# A nanobody against a DUF2288 protein

The nanobody covers a helix and neighboring strands on its target, a DUF2288 domain-containing protein from Gammaproteobacteria. All structures and binding effects here are computed, not measured.

Target: MTIDNDDTLSIHDKINRETARIPWAELATHFAAGHLITVSSELDLIDVAQALAKDNTAHFQAWIGSGQVMSTSDSQAIEWQADNKELWAVVIKPWILVQPVK

Starting nanobody: QVQLQESGGGLVQAGGSLRLSCAASGTLYSNDVMGWYRQAPGKEREFVAAIDVEGVAVYADSVKGRFTISRDNAKNTVYLQMNSLKPEDTAVYYCAVTRVNIRLVTGKYYWGQGTQVTVSS

A model of the two together, with the target as the first chain:
Amino acid sequence: MTIDNDDTLSIHDKINRETARIPWAELATHFAAGHLITVSSELDLIDVAQALAKDNTAHFQAWIGSGQVMSTSDSQAIEWQADNKELWAVVIKPWILVQPVK
Amino acid sequence: QVQLQESGGGLVQAGGSLRLSCAASGTLYSNDVMGWYRQAPGKEREFVAAIDVEGVAVYADSVKGRFTISRDNAKNTVYLQMNSLKPEDTAVYYCAVTRVNIRLVTGKYYWGQGTQVTVSS
Repeated sequence: MTIDNDDTLSIHDKINRETARIPWAELATHFAAGHLITVSSELDLIDVAQALAKDNTAHFQAWIGSGQVMSTSDSQAIEWQADNKELWAVVIKPWILVQPVK
Repeated sequence: QVQLQESGGGLVQAGGSLRLSCAASGTLYSNDVMGWYRQAPGKEREFVAAIDVEGVAVYADSVKGRFTISRDNAKNTVYLQMNSLKPEDTAVYYCAVTRVNIRLVTGKYYWGQGTQVTVSS
């Protein structure tokens, strides 16, 4: 992720501009490296990315504990690989946060 | 090991209220998140609400504004106050403790046995 320090855009808006729609095939290597995080469809992917970029530990612990945010599982990867699932993706190094396209 | 016991389920008319309780036995750590999940017949288990040791709570959209989660750290007990109940809330409700590893973005789940909530019209 690249965040421009620009007066006219919030951090949220900058992250939103950097979000991409990517098929699983392009993410599989990052999954194998352990860098993929799945974000529940009930959450705004950009809000989660912003919290991670700002090191907001309090919400992140609650989200992980609820299961709404978690390292992408092997079973999820198998499911997405089968259909070459398209995912919304945003990079907050070293992580890639993903959310399935509905 | 963490063992969980739910209570407070039952039959209630639509619009009514119930309060679920879940007592944890064993050692709880500051990175343990307590929560409620539910499973209706023929459906996958779904998240309802969760709360960390500091009282930060998160809710599923379907229950926001109607359900309130709270936690008594001295008793290692979590509560779910369920108001304005709908037939769609009918499910087995499971208490869980999730031991979070924030660095790995993972959680280990310890599950209760569940308590039935039935909401009739």

Numbering runs sequentially along each chain, not by an antibody scheme, and residues are the nanobody's unless marked as the target's. Each trial mutates the parent, the best design so far.

## Asn31Tyr/Val58Tyr

Asn31 in CDR1 grazes target Gln61, and Val58 in CDR2 rests against target Ala62 and Trp63. Is binding impaired by two tyrosines?

Yes, predicted binding is greatly impaired. No reliable pose emerges; perhaps the rings are too bulky beside the helix.

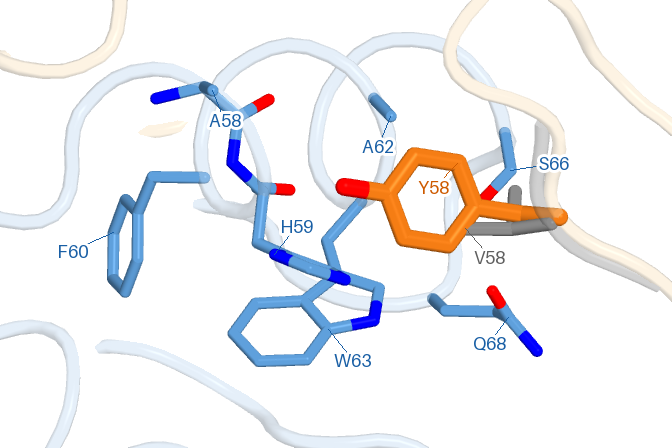
Val58Tyr overlaid on the parent's pose near target Ala62 and Trp63, with the old side chain gray, the new orange and target residues blue. Only one of the repeated predictions is pictured each time, with dashes for its possible hydrogen bonds; some don't hold up in repeat predictions, and the text doesn't count them.

## Asn31Tyr/Val56Gln

Asn31 skims target Gln61, while Val56 in CDR2 contacts target Ala58. These mutations would impair recognition: true?

True, modelled recognition suffers badly. The nanobody's placement becomes uncertain. Tyr31, shared with the previous trial, is a suspect but is never tested alone.

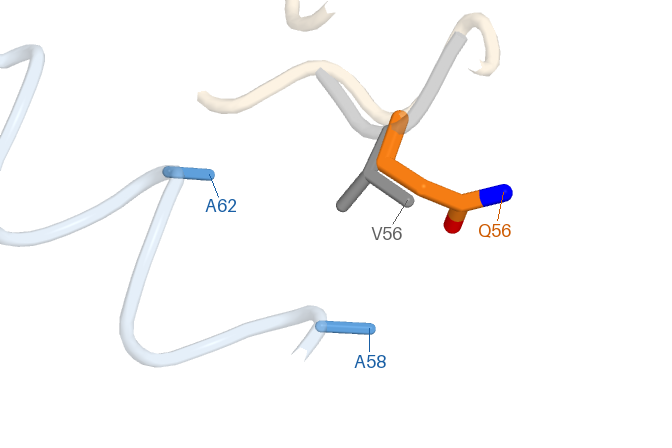
Val56Gln overlaid on the parent's pose, beside target Ala58 and Ala62.

## Ser30Tyr/Val33Pro/Asp52Lys

In CDR1, Ser30's backbone hydrogen-bonds to target Gln61, and Val33 meets target Gln61 and Gly65. Asp52 in CDR2 brushes target Ala58 and Gln61. Will these mutations let the nanobody engage more strongly?

No, far less strongly, by prediction. There is no dependable pose, though proline could plausibly distort CDR1.

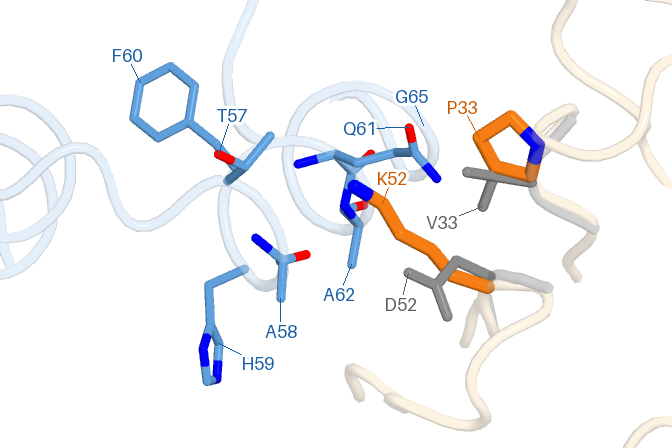
Asp52Lys/Val33Pro overlaid on the parent's pose, along target Ala58, Gln61 and Gly65.

## Asp52Tyr/Val100Pro/Arg103Lys

Asp52 lightly touches the target helix. In CDR3, Val100 lies against target Gln61 and Ile64, and Arg103 grazes target Trp95. Is binding impaired by this trio?

Yes, severely in the model. No trustworthy contacts explain it, but proline may strain CDR3.

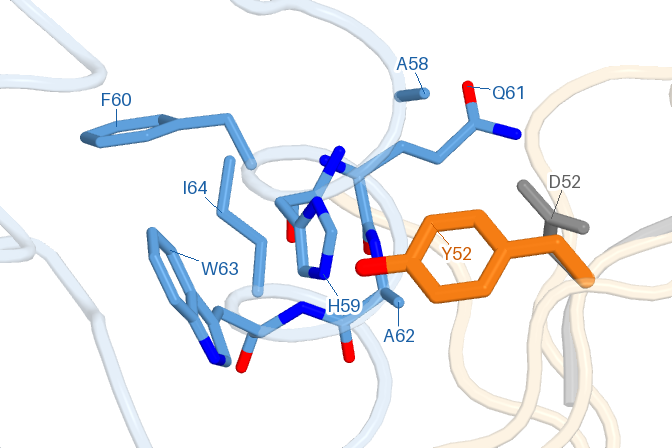
Asp52Tyr overlaid on the parent's pose, near target Ala58, Gln61 and Ala62.

## Thr106Pro/Tyr109Leu

In CDR3, Thr106 skims target Ile64 and Ser71, and Tyr109 hydrogen-bonds to the backbone of target Gly67. This pair would impair recognition: true?

True, predicted recognition falls sharply, and the pose is uncertain. Leucine lacks tyrosine's hydroxyl and proline restricts the backbone; either could matter.

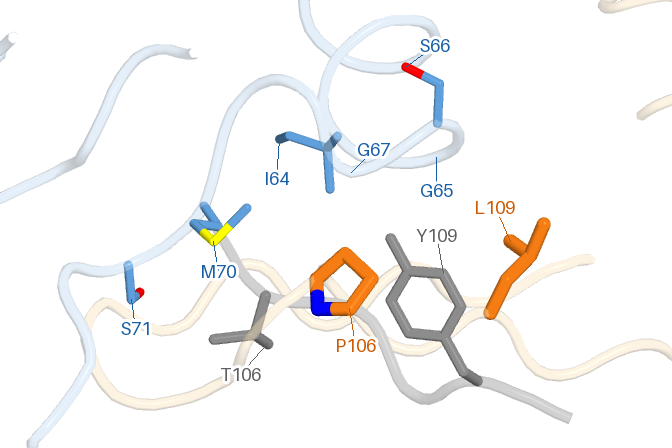
Thr106Pro/Tyr109Leu beside target Ile64, Gly67 and Ser71.

## Asn101Asp/Leu104Arg

In CDR3, Asn101 has no lasting target contact, and Leu104's backbone hydrogen-bonds to target Ser71. Will adding charges let the nanobody engage more strongly?

Yes, more strongly in the model, and this becomes the parent. Asp101 still lacks a steady partner and Arg104 keeps the backbone bond, so the contacts do not explain the gain.

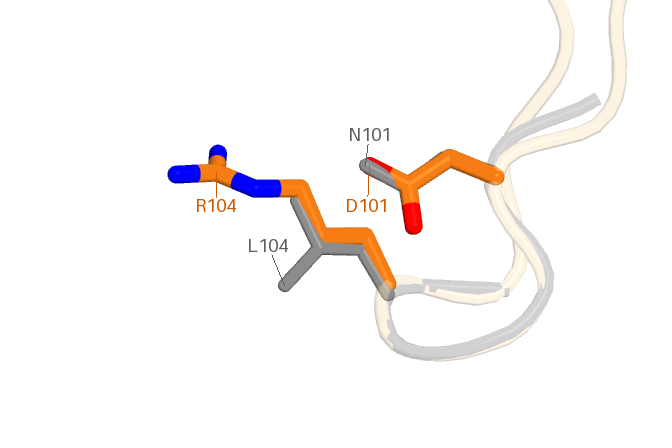
Asn101Asp/Leu104Arg, with no target residue close enough to draw.

## Asn31Thr/Asp52Tyr/Val100Phe

Asn31 and Asp52 both brush target Gln61, and Val100 sits against the same helix. Is binding impaired by these mutations?

Yes, computed binding is much poorer. No convincing pose appears, possibly because two new rings crowd the helix.

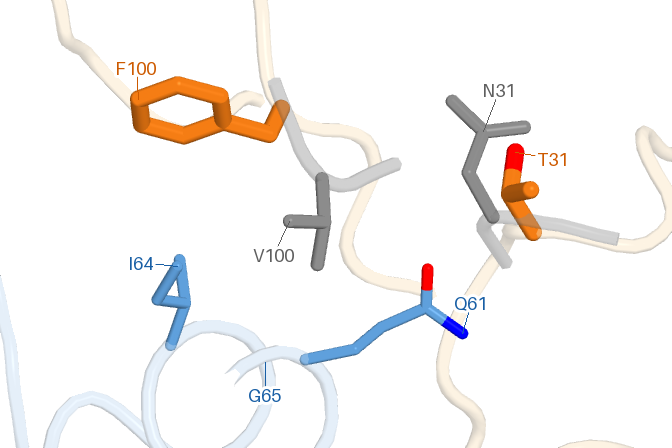
Val100Phe/Asn31Thr overlaid on the parent's pose, near target Gln61, Ile64 and Gly65.

## Val105Ile/Thr106Ser

Val105 in CDR3 nestles among target Ile37, Ile64, Val69, Met70 and Trp95, bonding backbone to backbone with target Ser71. Thr106 grazes target Ile64 and Ser71. These mutations would impair recognition: true?

True, predicted recognition declines. Ile105 keeps the same partners, while Ser106 skims only target Ile64. The hydrophobic patch may fit valine better, or threonine's methyl may support the loop.

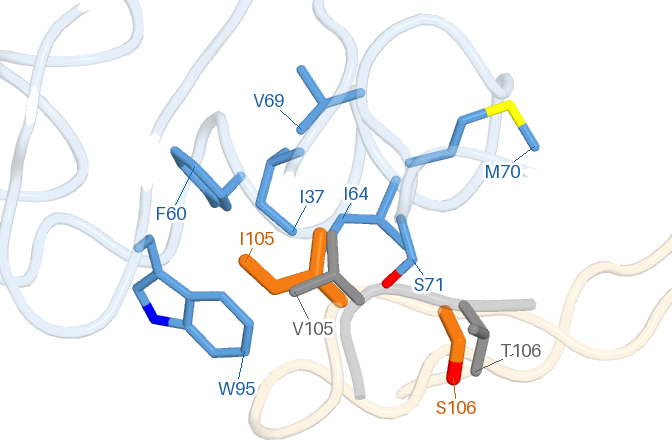
Val105Ile/Thr106Ser among target Ile37, Ile64, Met70, Ser71 and Trp95.

## Asp52Ile/Thr98Ala/Ile102Phe

Asp52 brushes target Ala58 and Gln61. In CDR3, Thr98 hydrogen-bonds to the backbone of target Gly65, and Ile102 contacts target Thr57. Will this trio let the nanobody engage more strongly?

Yes, more strongly by prediction, and all three carry forward. Ile52 settles against target Ala58, Gln61 and Ala62, and Phe102 spans target Thr57, Gln61 and Ile64. Ala98 loses the hydrogen bond but stays against target Gly65. Elsewhere, Asp61's backbone gains a bond to target Glu42. Broader nonpolar coverage of the helix probably outweighs the lost bond, though no mutation is isolated.

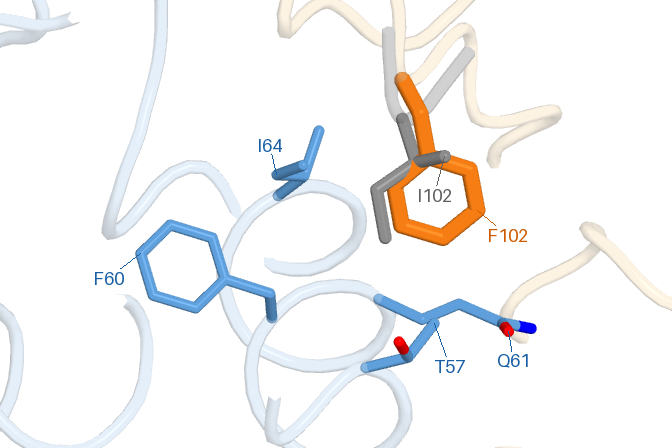
Ile102Phe beside target Thr57, Phe60, Gln61 and Ile64.

## Arg103Glu/Gly107Ala

In CDR3, Arg103 just reaches target Trp95, and Gly107 skims target Ile64. Is binding impaired by this pair?

Not at all; predicted binding is enhanced, making this the parent. Both contacts stay faint and leave the gain unexplained. Charge reversal or a stiffer loop might contribute.

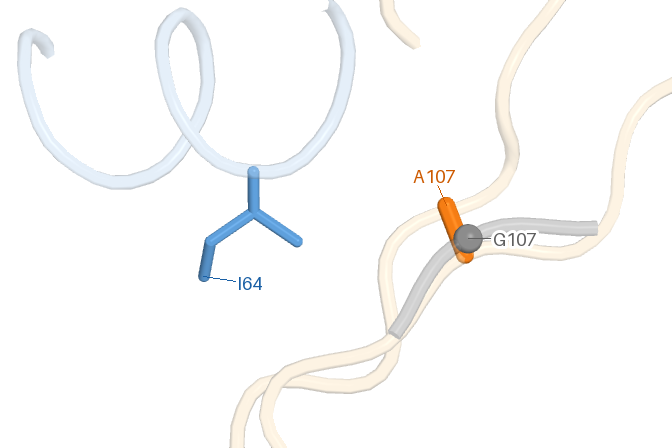
Gly107Ala next to target Ile64.

## Ala107Leu/Tyr109Ser

Ala107 grazes target Ile64, while Tyr109 now rests on target Gly65 and hydrogen-bonds to its backbone. These mutations would impair recognition: true?

True, modelled recognition drops steeply, with no reliable pose. Serine is probably too short to replace tyrosine, and leucine may crowd the loop.

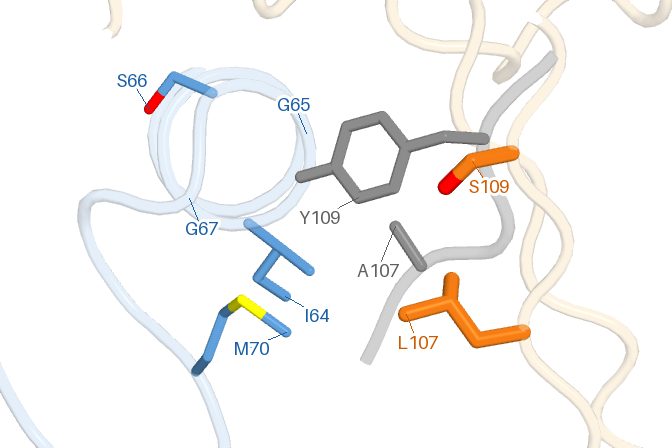
Ala107Leu/Tyr109Ser overlaid on the parent's pose, near target Ile64 and Gly65.

## Val33Tyr/Thr106Ile

Val33 lies against target Gln61, Ala62 and Gly65, and Thr106 brushes target Ile64 and Ser71. Will larger side chains let the nanobody engage more strongly?

No, far less strongly in the model. The pose is uncertain; position 33 may lack room for a ring.

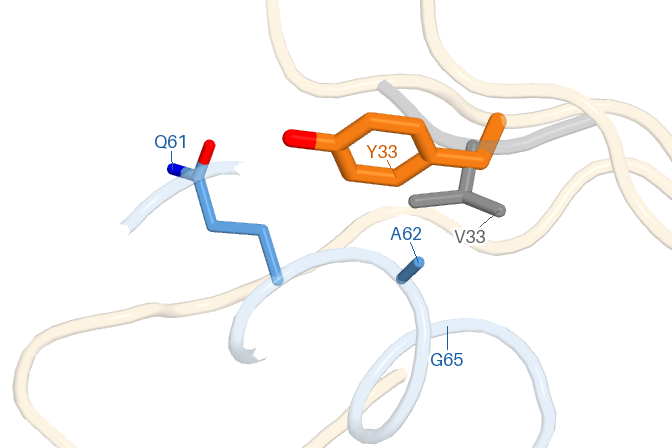
Val33Tyr beside target Gln61, Ala62 and Gly65.

## Ile52Asp/Glu103Arg

Ile52 covers target Ala58, Gln61 and Ala62, and Glu103 skims target Trp95. Is binding impaired by restoring their starting residues?

Yes, predicted binding is impaired. Asp52 retains only target Gln61, while Arg103 grazes target Trp95. A carboxylate probably suits the two target alanines less well than isoleucine does, although the charge at 103 may also count.

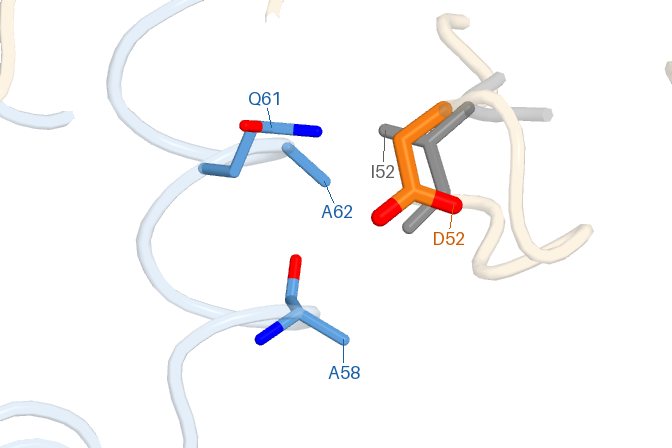
Ile52Asp beside target Ala58, Gln61 and Ala62.

## Val56Asn/Tyr109Ser

Val56 now leans on target His59, and Tyr109 bonds to target Gly65. This pair would impair recognition: true?

True, computed recognition weakens. Asn56 merely brushes target Ala58, Ser109 has no lasting contact, and Phe102 loses touch with target Phe60. Reduced packing at both ends of the helix is a likely cause.

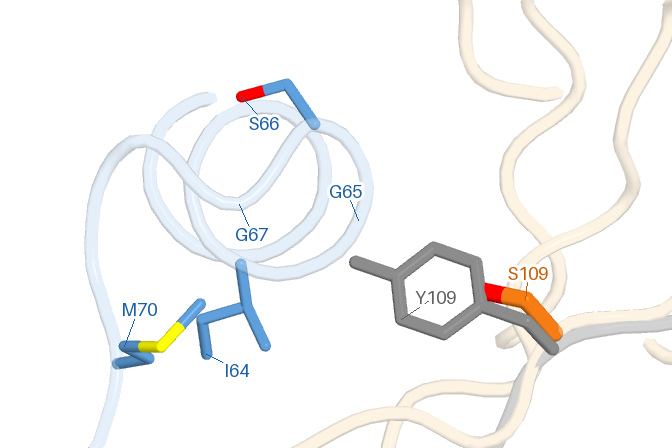
Tyr109Ser near target Ile64, Gly65 and Gly67.

## Ile52Gln/Val56Asn/Tyr59Arg

In CDR2, Ile52 meets target Ala58, Gln61 and Ala62, Val56 contacts target His59, and Tyr59 grazes target Gln68. Will a more polar loop engage the target more strongly?

No, far less strongly by prediction, and the pose shifts. Gln52 hydrogen-bonds to the backbones of target Asp55, Thr57 and Ala58. The nanobody's Asn56 meets target Asn56, and Arg59 has no steady partner. The new bonds apparently cannot replace the nonpolar fit.

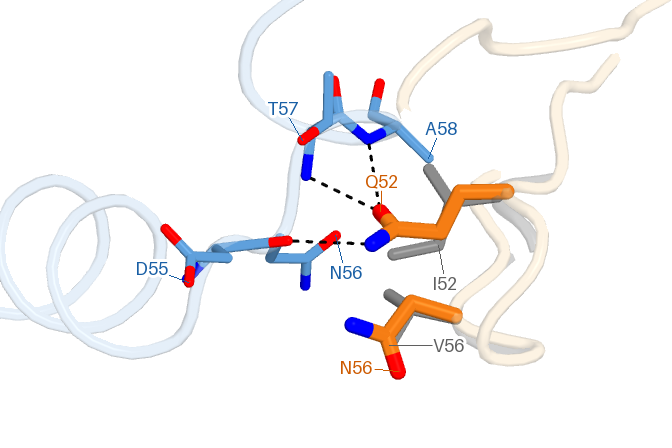
Ile52Gln/Val56Asn near target Asp55 through Ala58, with the parent overlaid on the variant's pose.

## Val33Met/Phe102Gln

Val33 touches target Gln61, Ala62 and Gly65, while Phe102 covers target Thr57, Phe60, Gln61 and Ile64. Is binding impaired by replacing both?

Yes, heavily in the model, and the nanobody sits differently. Met33 lands on target Pro94 and Trp95, and Gln102 holds no lasting contact. Lengthening one side chain while removing the other's ring probably spoils the fit to the helix.

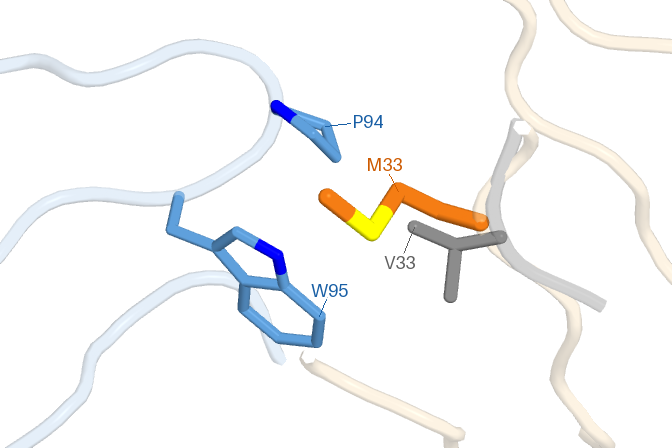
Val33Met near target Pro94 and Trp95, with the parent overlaid on the variant's pose.

## What this target wants

The best design combines Asp52Ile/Thr98Ala/Asn101Asp/Ile102Phe/Arg103Glu/Leu104Arg/Gly107Ala. It has a confidently modelled interface and is predicted to bind far better than the start.

Final nanobody: QVQLQESGGGLVQAGGSLRLSCAASGTLYSNDVMGWYRQAPGKEREFVAAIIVEGVAVYADSVKGRFTISRDNAKNTVYLQMNSLKPEDTAVYYCAVARVDFERVTAKYYWGQGTQVTVSS

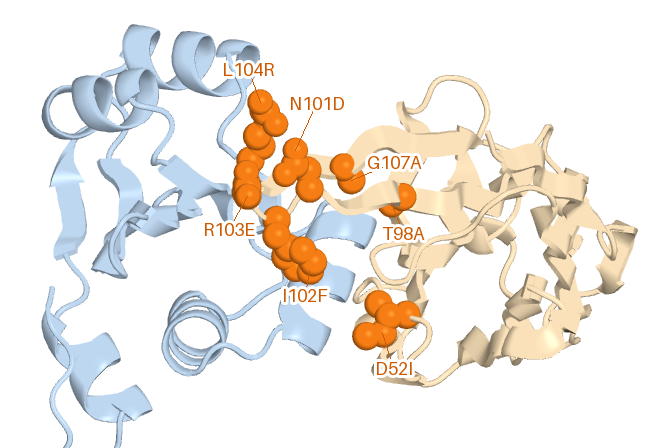
The final complex, with the target pale blue, the nanobody pale orange and mutated side chains as orange spheres.

The predictions favor nonpolar coverage of the target helix: compact valines at 33, 56, 58 and 100, isoleucine at 52 and an aromatic ring at 102. Val105 suits the hydrophobic patch beside it, and framework Phe47 rests on target Ser66 and Gln68.

The favored design also keeps hydrogen bonds from Tyr37 and Tyr109 to the backbone around target Gly65, from the CDR1 backbone to target Gln61, and from the backbone at 104 and 105 to target Ser71. Asp101, Glu103, Arg104 and Ala107 accompany predicted gains that contacts do not explain.

The predictions disfavor combinations that put proline in CDR1 or CDR3, enlarge the interface valines, make 52, 56 or 102 polar, or remove Tyr109. Every trial changes several residues, so each single-position preference remains an inference.